Interviewer: The target is a Cro/CI family transcriptional regulator from Bacillaceae.

Target sequence: MPVKNNIKQIRKERGIKQLKMAEDLQVTRQTFTAIENNKYNPSLELALKIVKYFDVPLQDVFILEEEEKK

Starting minibinder sequence: SARMALLRALKKAKKLVRKFPGIKGYHKAMDKMDKVERALKKGKLTNDALNELGFLFQTALQRVDKALKGTKDEKKYSKQFNEILDVIDDHIQ

All the structures and binding effects discussed here are computed predictions rather than measurements.

How would you describe the impact of the binder replacements Gly54Gln/Thr59Asn?

Designer: Positive, the prediction says, and this design becomes the reference, the best so far on which the next step builds. Both positions lie in the binder's helix 3. Gly54 has no steady contact, whereas Gln54 hydrogen-bonds to target Gln18. Thr59 only grazes target Gln30, whereas Asn59 hydrogen-bonds to it. Together, the new amides seem to outweigh the loss of packing between binder Phe55 and target Thr33.

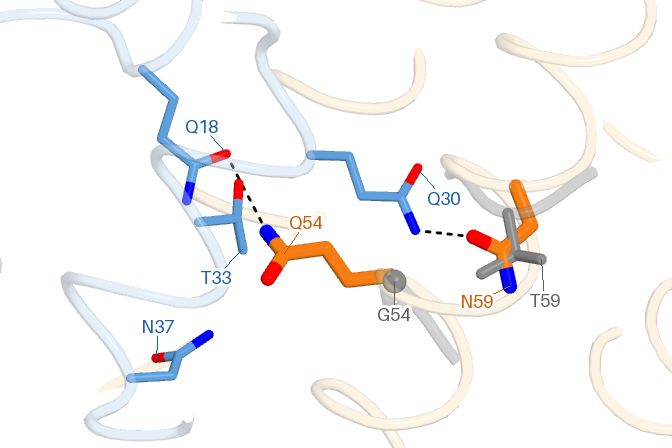
Gly54Gln/Thr59Asn, with old side chains gray, new ones orange, and target Gln18, Gln30, Thr33 and Asn37 blue. The close-ups each come from a single predicted structure, whose polar contacts are dashed; the text follows the consensus of the predictions, so the two can differ.

Interviewer: Is Leu85Lys/Ile92Arg/Gln93Met an upgrade over the reference?

Designer: No, it's a large predicted downgrade. In the reference, Leu85 in helix 4 rests against target Arg29, while Ile92 and Gln93 in the terminal loop sit by target Lys12 and Lys8. The variant cannot be placed reliably, perhaps because it brings positive charges to an already positive surface.

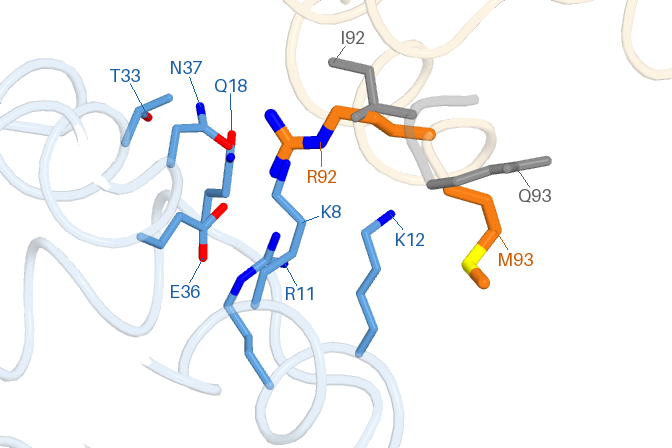
Ile92Arg/Gln93Met overlaid on the reference pose, near target Lys8, Arg11 and Lys12.

Interviewer: Does Gln54Met/Phe55Trp/Asp86His improve binding, or is it a liability?

Designer: It's predicted to be a serious liability, with no dependable binding pose. Binder Gln54 normally hydrogen-bonds to target Gln18, and Asp86 forms a salt bridge with target Arg29. Methionine and histidine are poor substitutes in those roles, though the bulky tryptophan could also contribute.

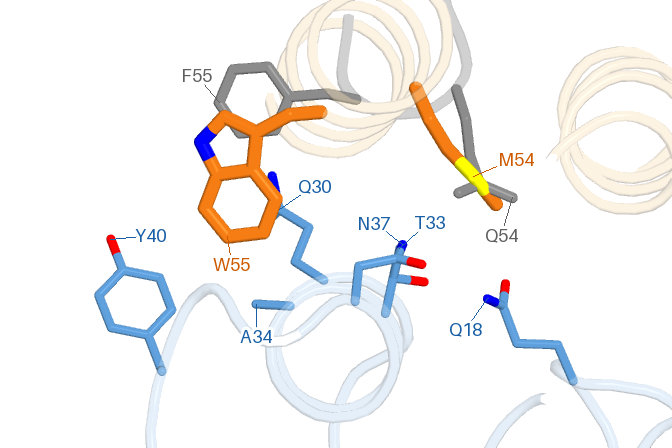
Gln54Met/Phe55Trp with target Gln18, Thr33, Ala34 and Asn37.

Interviewer: Is the binder worse than the reference after Leu85Gln/Asp86Gln?

Designer: Yes, it's expected to bind far worse, and its placement becomes uncertain. Both original residues hold target Arg29, one through packing and a backbone hydrogen bond, the other through charge. Neutral, polar glutamines probably replace neither the greasy surface nor the salt bridge.

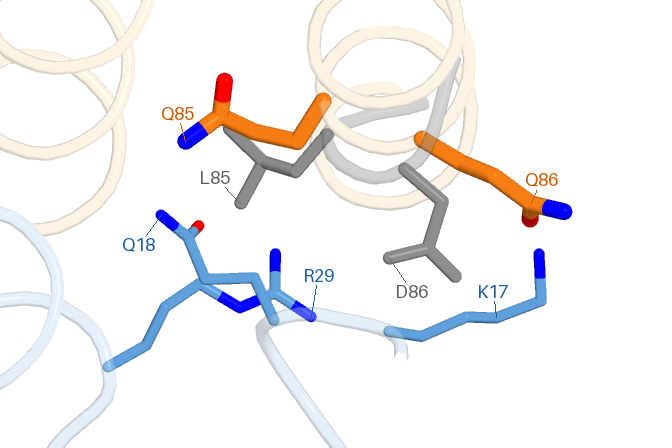
Leu85Gln/Asp86Gln with target Lys17, Gln18 and Arg29.

Interviewer: What consequence does Phe55Leu/Leu85Ile/Gln93Arg have for binding?

Designer: Predicted binding becomes weaker. Binder Phe55 and Gln93 make little contact in the reference, while Leu85 lies against target Arg29. Isoleucine branches closer to the backbone and may fit less well, or the arginine may repel target Lys8. Without a trustworthy pose, the cause stays open.

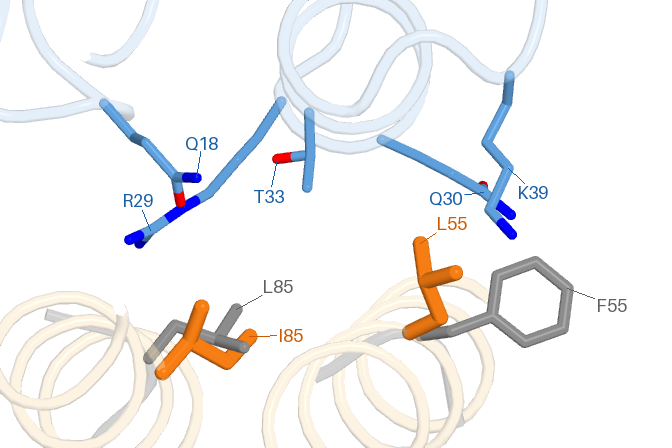
Phe55Leu/Leu85Ile with target Arg29, Thr33 and Lys39.

Interviewer: How would you describe the impact of Gln58Tyr/Gln62Met/Leu85Arg?

Designer: Strongly negative, by prediction, and no convincing complex emerges. The two helix 3 glutamines hydrogen-bond to target Thr33 and Gln30 in the reference. Tyrosine may crowd that patch, and arginine at 85 would put a positive charge beside target Arg29.

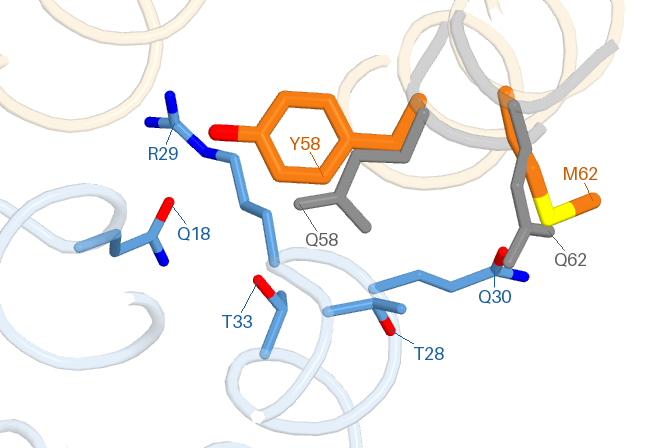
Gln58Tyr/Gln62Met overlaid on the reference pose, near target Thr28, Gln30 and Thr33.

Interviewer: Is Asn51Ser/Gln58Glu/Leu85Ile an upgrade?

Designer: No, it's a computed downgrade. In the reference, binder Asn51 brushes target Lys8 and Asn37, Gln58 lies against target Gln30 and Thr33, and Leu85 meets target Arg29. Length, charge and branching change at once, and the pose is too uncertain to single out a cause.

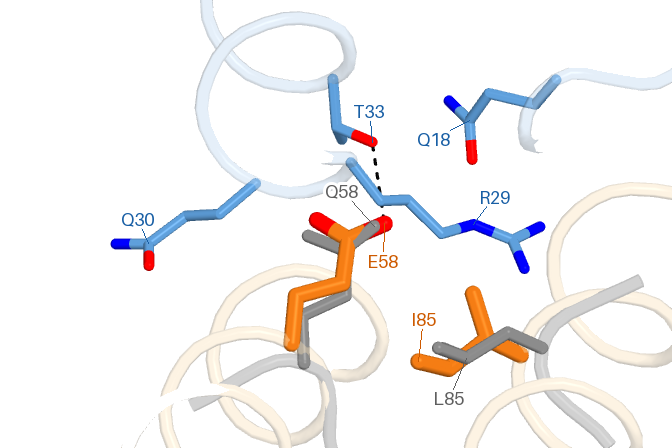
Gln58Glu/Leu85Ile with target Arg29, Gln30 and Thr33.

Interviewer: Does Gln54Glu/Gln58His help, or is it a liability?

Designer: It's a liability in the prediction. Binder Glu54 keeps the hydrogen bond to target Gln18, adds one to Asn37 and forms a salt bridge with Lys8. Binder His58 keeps glutamine's contacts with target Gln30 and Thr33 and also reaches Arg29. These contacts look favorable, so they don't explain the decline.

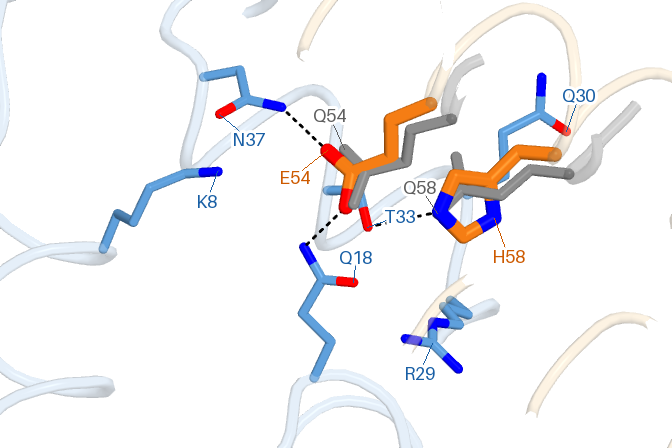
Gln54Glu/Gln58His with target Lys8, Gln18, Arg29, Thr33 and Asn37.

Interviewer: Does Leu85Met/Asp89Met leave a worse binder than the reference?

Designer: Yes, far worse as modelled, with no settled pose. Asp89 in the binder's helix 4 forms salt bridges with target Arg11 and Lys12 and hydrogen-bonds to Gln18. Losing its charge probably costs more than any relief from repulsion by target Glu36, though the change at 85 may hurt too.

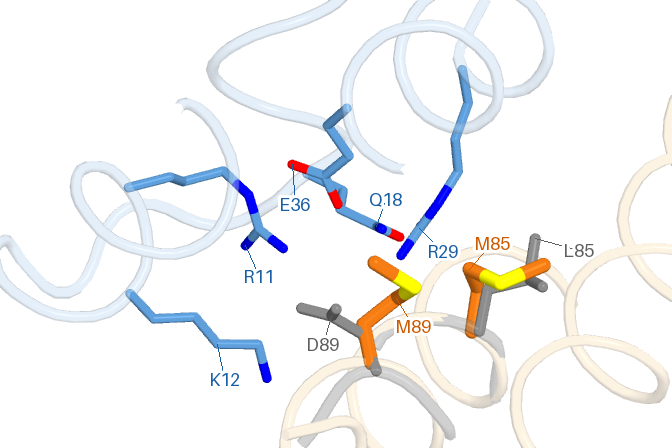
Leu85Met/Asp89Met overlaid on the reference pose, near target Arg11, Lys12, Arg29 and Glu36.

Interviewer: What does Gln54Leu/Asn82Trp/Gln93Ala do to binding?

Designer: It becomes much weaker in the prediction. Binder Asn82, in helix 4, touches target Leu19 and hydrogen-bonds to Arg29, and tryptophan may be too large there. Leucine at 54 also cannot keep the side-chain hydrogen bond to target Gln18. The variant's own contacts can't be read reliably.

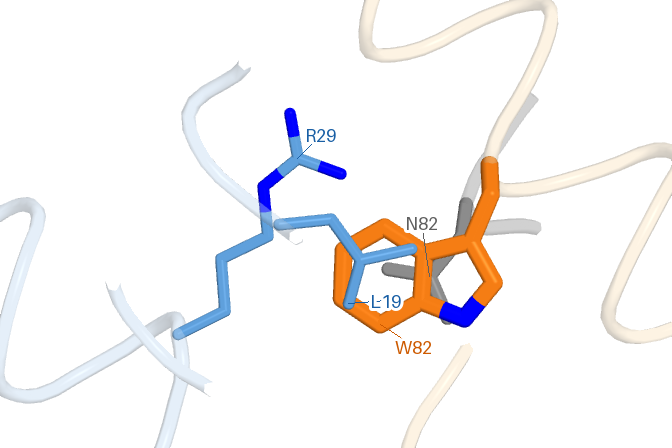
Asn82Trp with target Leu19 and Arg29.

Interviewer: What is the impact of Leu85Phe/Asp89Phe/Gln93Glu?

Designer: Very negative, most likely, and the computed placement is unreliable. Aromatic rings replace both the leucine against target Arg29 and the aspartate paired with target Arg11 and Lys12. A new negative charge at the binder's tip apparently cannot compensate.

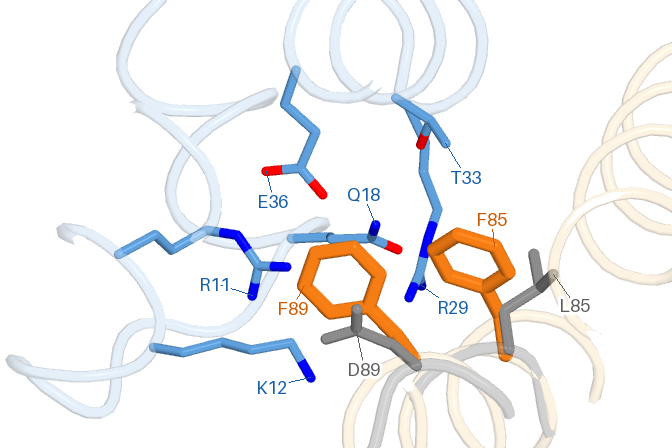
Leu85Phe/Asp89Phe overlaid on the reference pose, near target Arg11, Lys12 and Arg29.

Interviewer: Is Gln54Glu alone an upgrade?

Designer: No, it's a predicted sideways move, so Gln54 stays. Glutamate keeps the hydrogen bond to target Gln18 and adds one to Asn37, while binder Gln58 loses its packing against target Thr33. This suggests that histidine, alone or in combination, is the trouble in Gln54Glu/Gln58His.

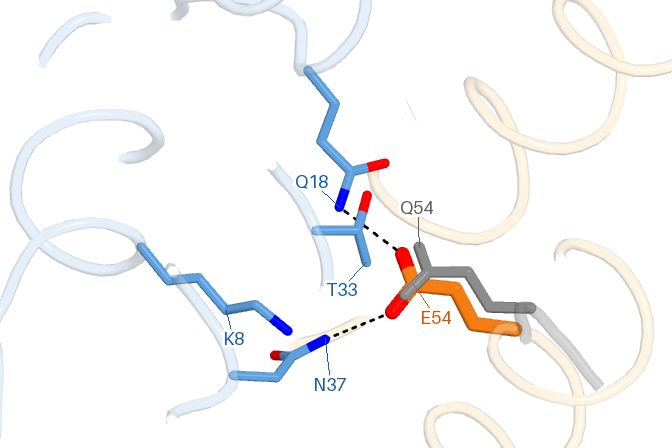
Gln54Glu with target Lys8, Gln18, Thr33 and Asn37.

Interviewer: Does Phe55Val/Gln62Phe/Asp65Ala improve binding, or is it a liability?

Designer: It improves predicted binding, and all three helix 3 replacements enter the reference. Val55 nestles against target Asn37 and Lys39, where Phe55 has no steady contact. Phe62 trades a hydrogen bond to target Gln30 for packing against it, and position 65 has no lasting contact either way.

Elsewhere, binder Asn51 gains a hydrogen bond to target Lys8, and Gln54 switches from target Gln18 to Lys8 and Asn37. Binder Gln58 loses its hydrogen bond to target Thr33, and Asn82 its packing with target Leu19. The helix may be settling into a better fit, but no single replacement can take the credit.

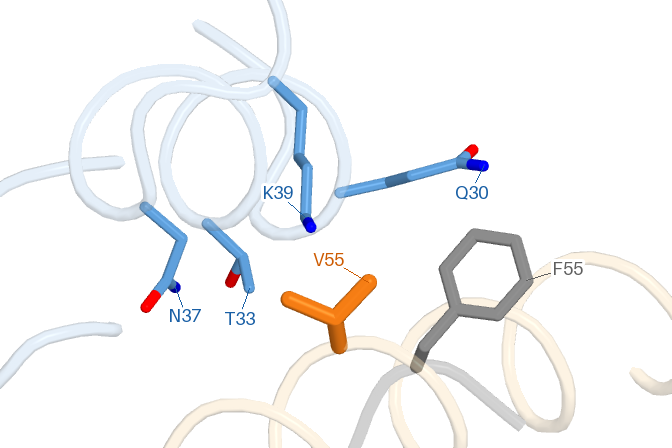
Phe55Val with target Gln30, Thr33, Asn37 and Lys39.

Interviewer: Is the binder worse after Arg63Asn?

Designer: No, it's expected to bind about the same, and the reference keeps Arg63. Neither side chain at this helix 3 position steadily engages the target, which probably explains why removing the charge matters so little.

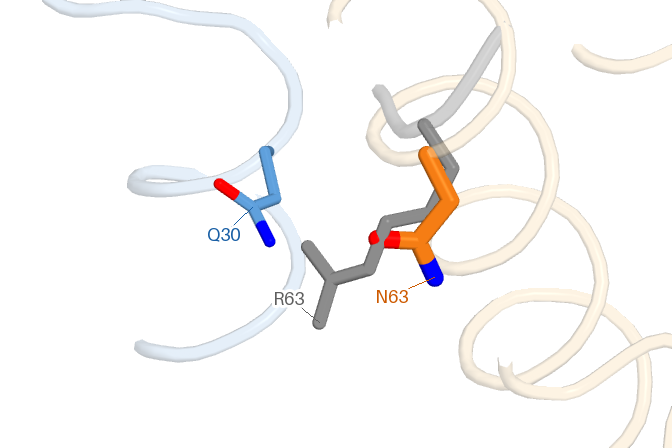
Arg63Asn with target Gln30.

Interviewer: What consequence does Lys12Glu/Val55Phe have?

Designer: Modelled binding becomes weaker. The binder's own residue 12, in helix 1, makes no steady contact before or after. Phe55 still meets target Lys39 but touches Ala34 in place of Asn37. Valine probably suits this spot better, although a longer-range effect of the charge reversal can't be excluded.

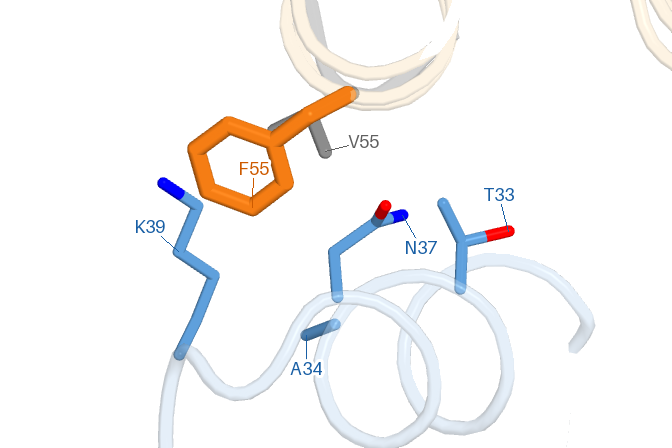
Val55Phe with target Thr33, Ala34, Asn37 and Lys39.

Interviewer: How would you describe the impact of Asn51Trp?

Designer: Strongly negative in the prediction, and here a single replacement is responsible. Asn51 in the binder's helix 3 hydrogen-bonds to target Lys8, whereas the variant finds no credible pose. Tryptophan lacks the amide oxygen that can accept such a bond, and its bulk may not fit.

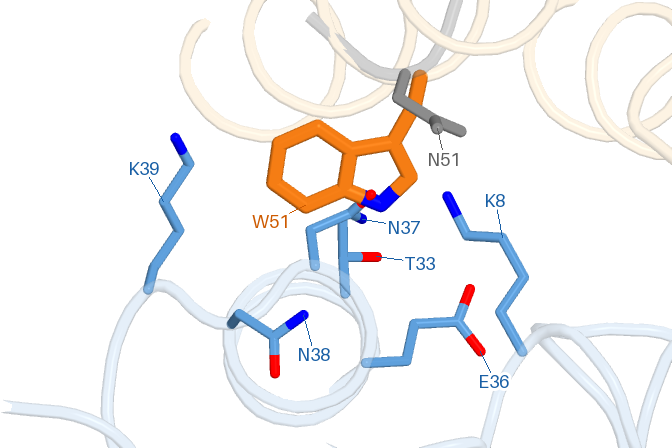
Asn51Trp overlaid on the reference pose, near target Lys8, Glu36 and Asn37.

Interviewer: Is Leu85Trp/Asp90Trp an upgrade over the reference?

Designer: No, it's a steep predicted downgrade, with no well-defined complex. Binder Asp90 normally forms a salt bridge with target Lys17, and Leu85 sits against target Arg29. The replacements remove that charge pairing, and two large rings probably crowd this face of helix 4.

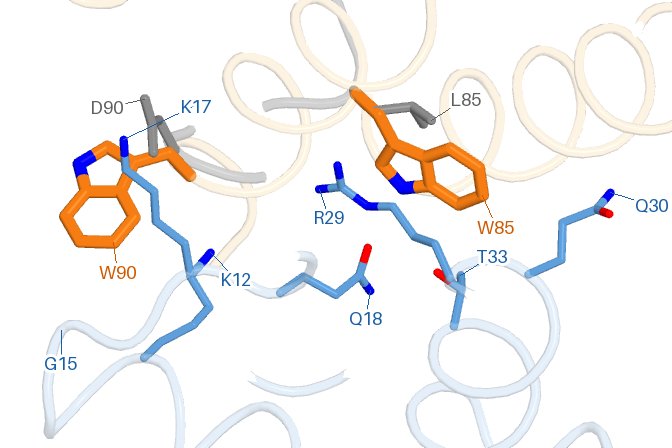
Leu85Trp/Asp90Trp with target Lys12, Lys17, Gln18 and Arg29.

Interviewer: Does Gln58Ala improve binding, or is it a liability?

Designer: It greatly improves predicted binding and joins the reference. Binder Gln58 lies against target Arg29, Gln30 and Thr33, but by now has no hydrogen bond there. Alanine still touches Gln30 and Thr33, and new packing appears between binder Leu61 and target Arg29, binder Phe62 and target Thr28, and binder Asn82 and target Leu19. A small, helix-favoring residue plausibly lets its neighbors come closer.

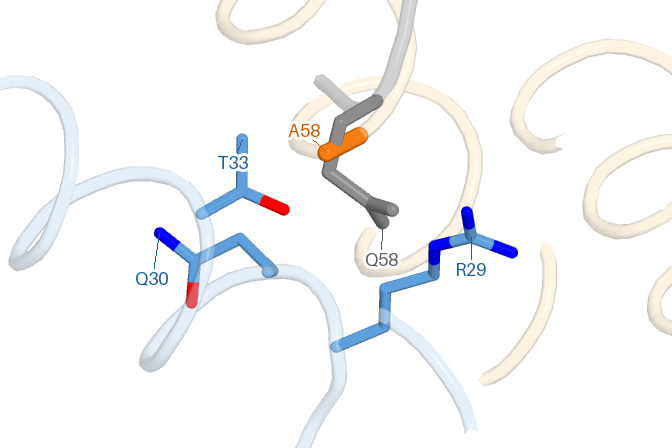
Gln58Ala with target Arg29, Gln30 and Thr33.

Interviewer: Which design comes out best overall?

Designer: The one carrying Gly54Gln/Phe55Val/Gln58Ala/Thr59Asn/Gln62Phe/Asp65Ala. It is predicted to bind far better than the start, with a confidently modelled interface.

Final sequence: SARMALLRALKKAKKLVRKFPGIKGYHKAMDKMDKVERALKKGKLTNDALNELQVLFANALFRVAKALKGTKDEKKYSKQFNEILDVIDDHIQ

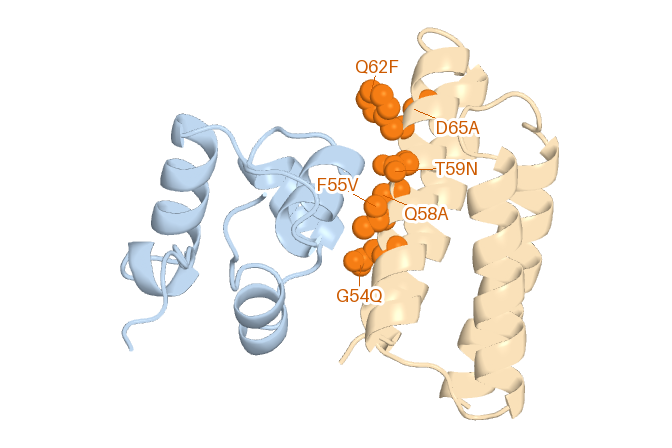
The final complex, with the target pale blue, the binder pale orange and side chains that differ from the start as orange spheres.

Interviewer: What does this target want from a binder?

Designer: On helix 4, the predictions favor acidic side chains facing the target's positive ones: Asp86 for target Arg29, Asp89 for target Arg11 and Lys12, and Asp90 for target Lys17. Binder Asn82 and Leu85 also hold target Arg29, and Ile92 in the following loop meets target Lys12. Every step that replaces Leu85 fares worse, though it never changes alone.

On helix 3, they favor amides for hydrogen bonding: Asn51 to target Lys8, Gln54 to target Lys8 and Asn37, and Asn59 to target Gln30. Nonpolar residues supply close packing, with compact Val55 and Ala58 alongside the larger Leu61 and Phe62. Alanine at 58 is the only gain traced to a single replacement.

The predictions argue against removing the acids at 86, 89 and 90, adding positive charge near the target's basic residues, or putting bulky rings at 51, 58, 82 or 85, although most of that evidence comes from combined replacements. They favor side chains that let the whole surface fit, even when that means one residue makes fewer contacts itself.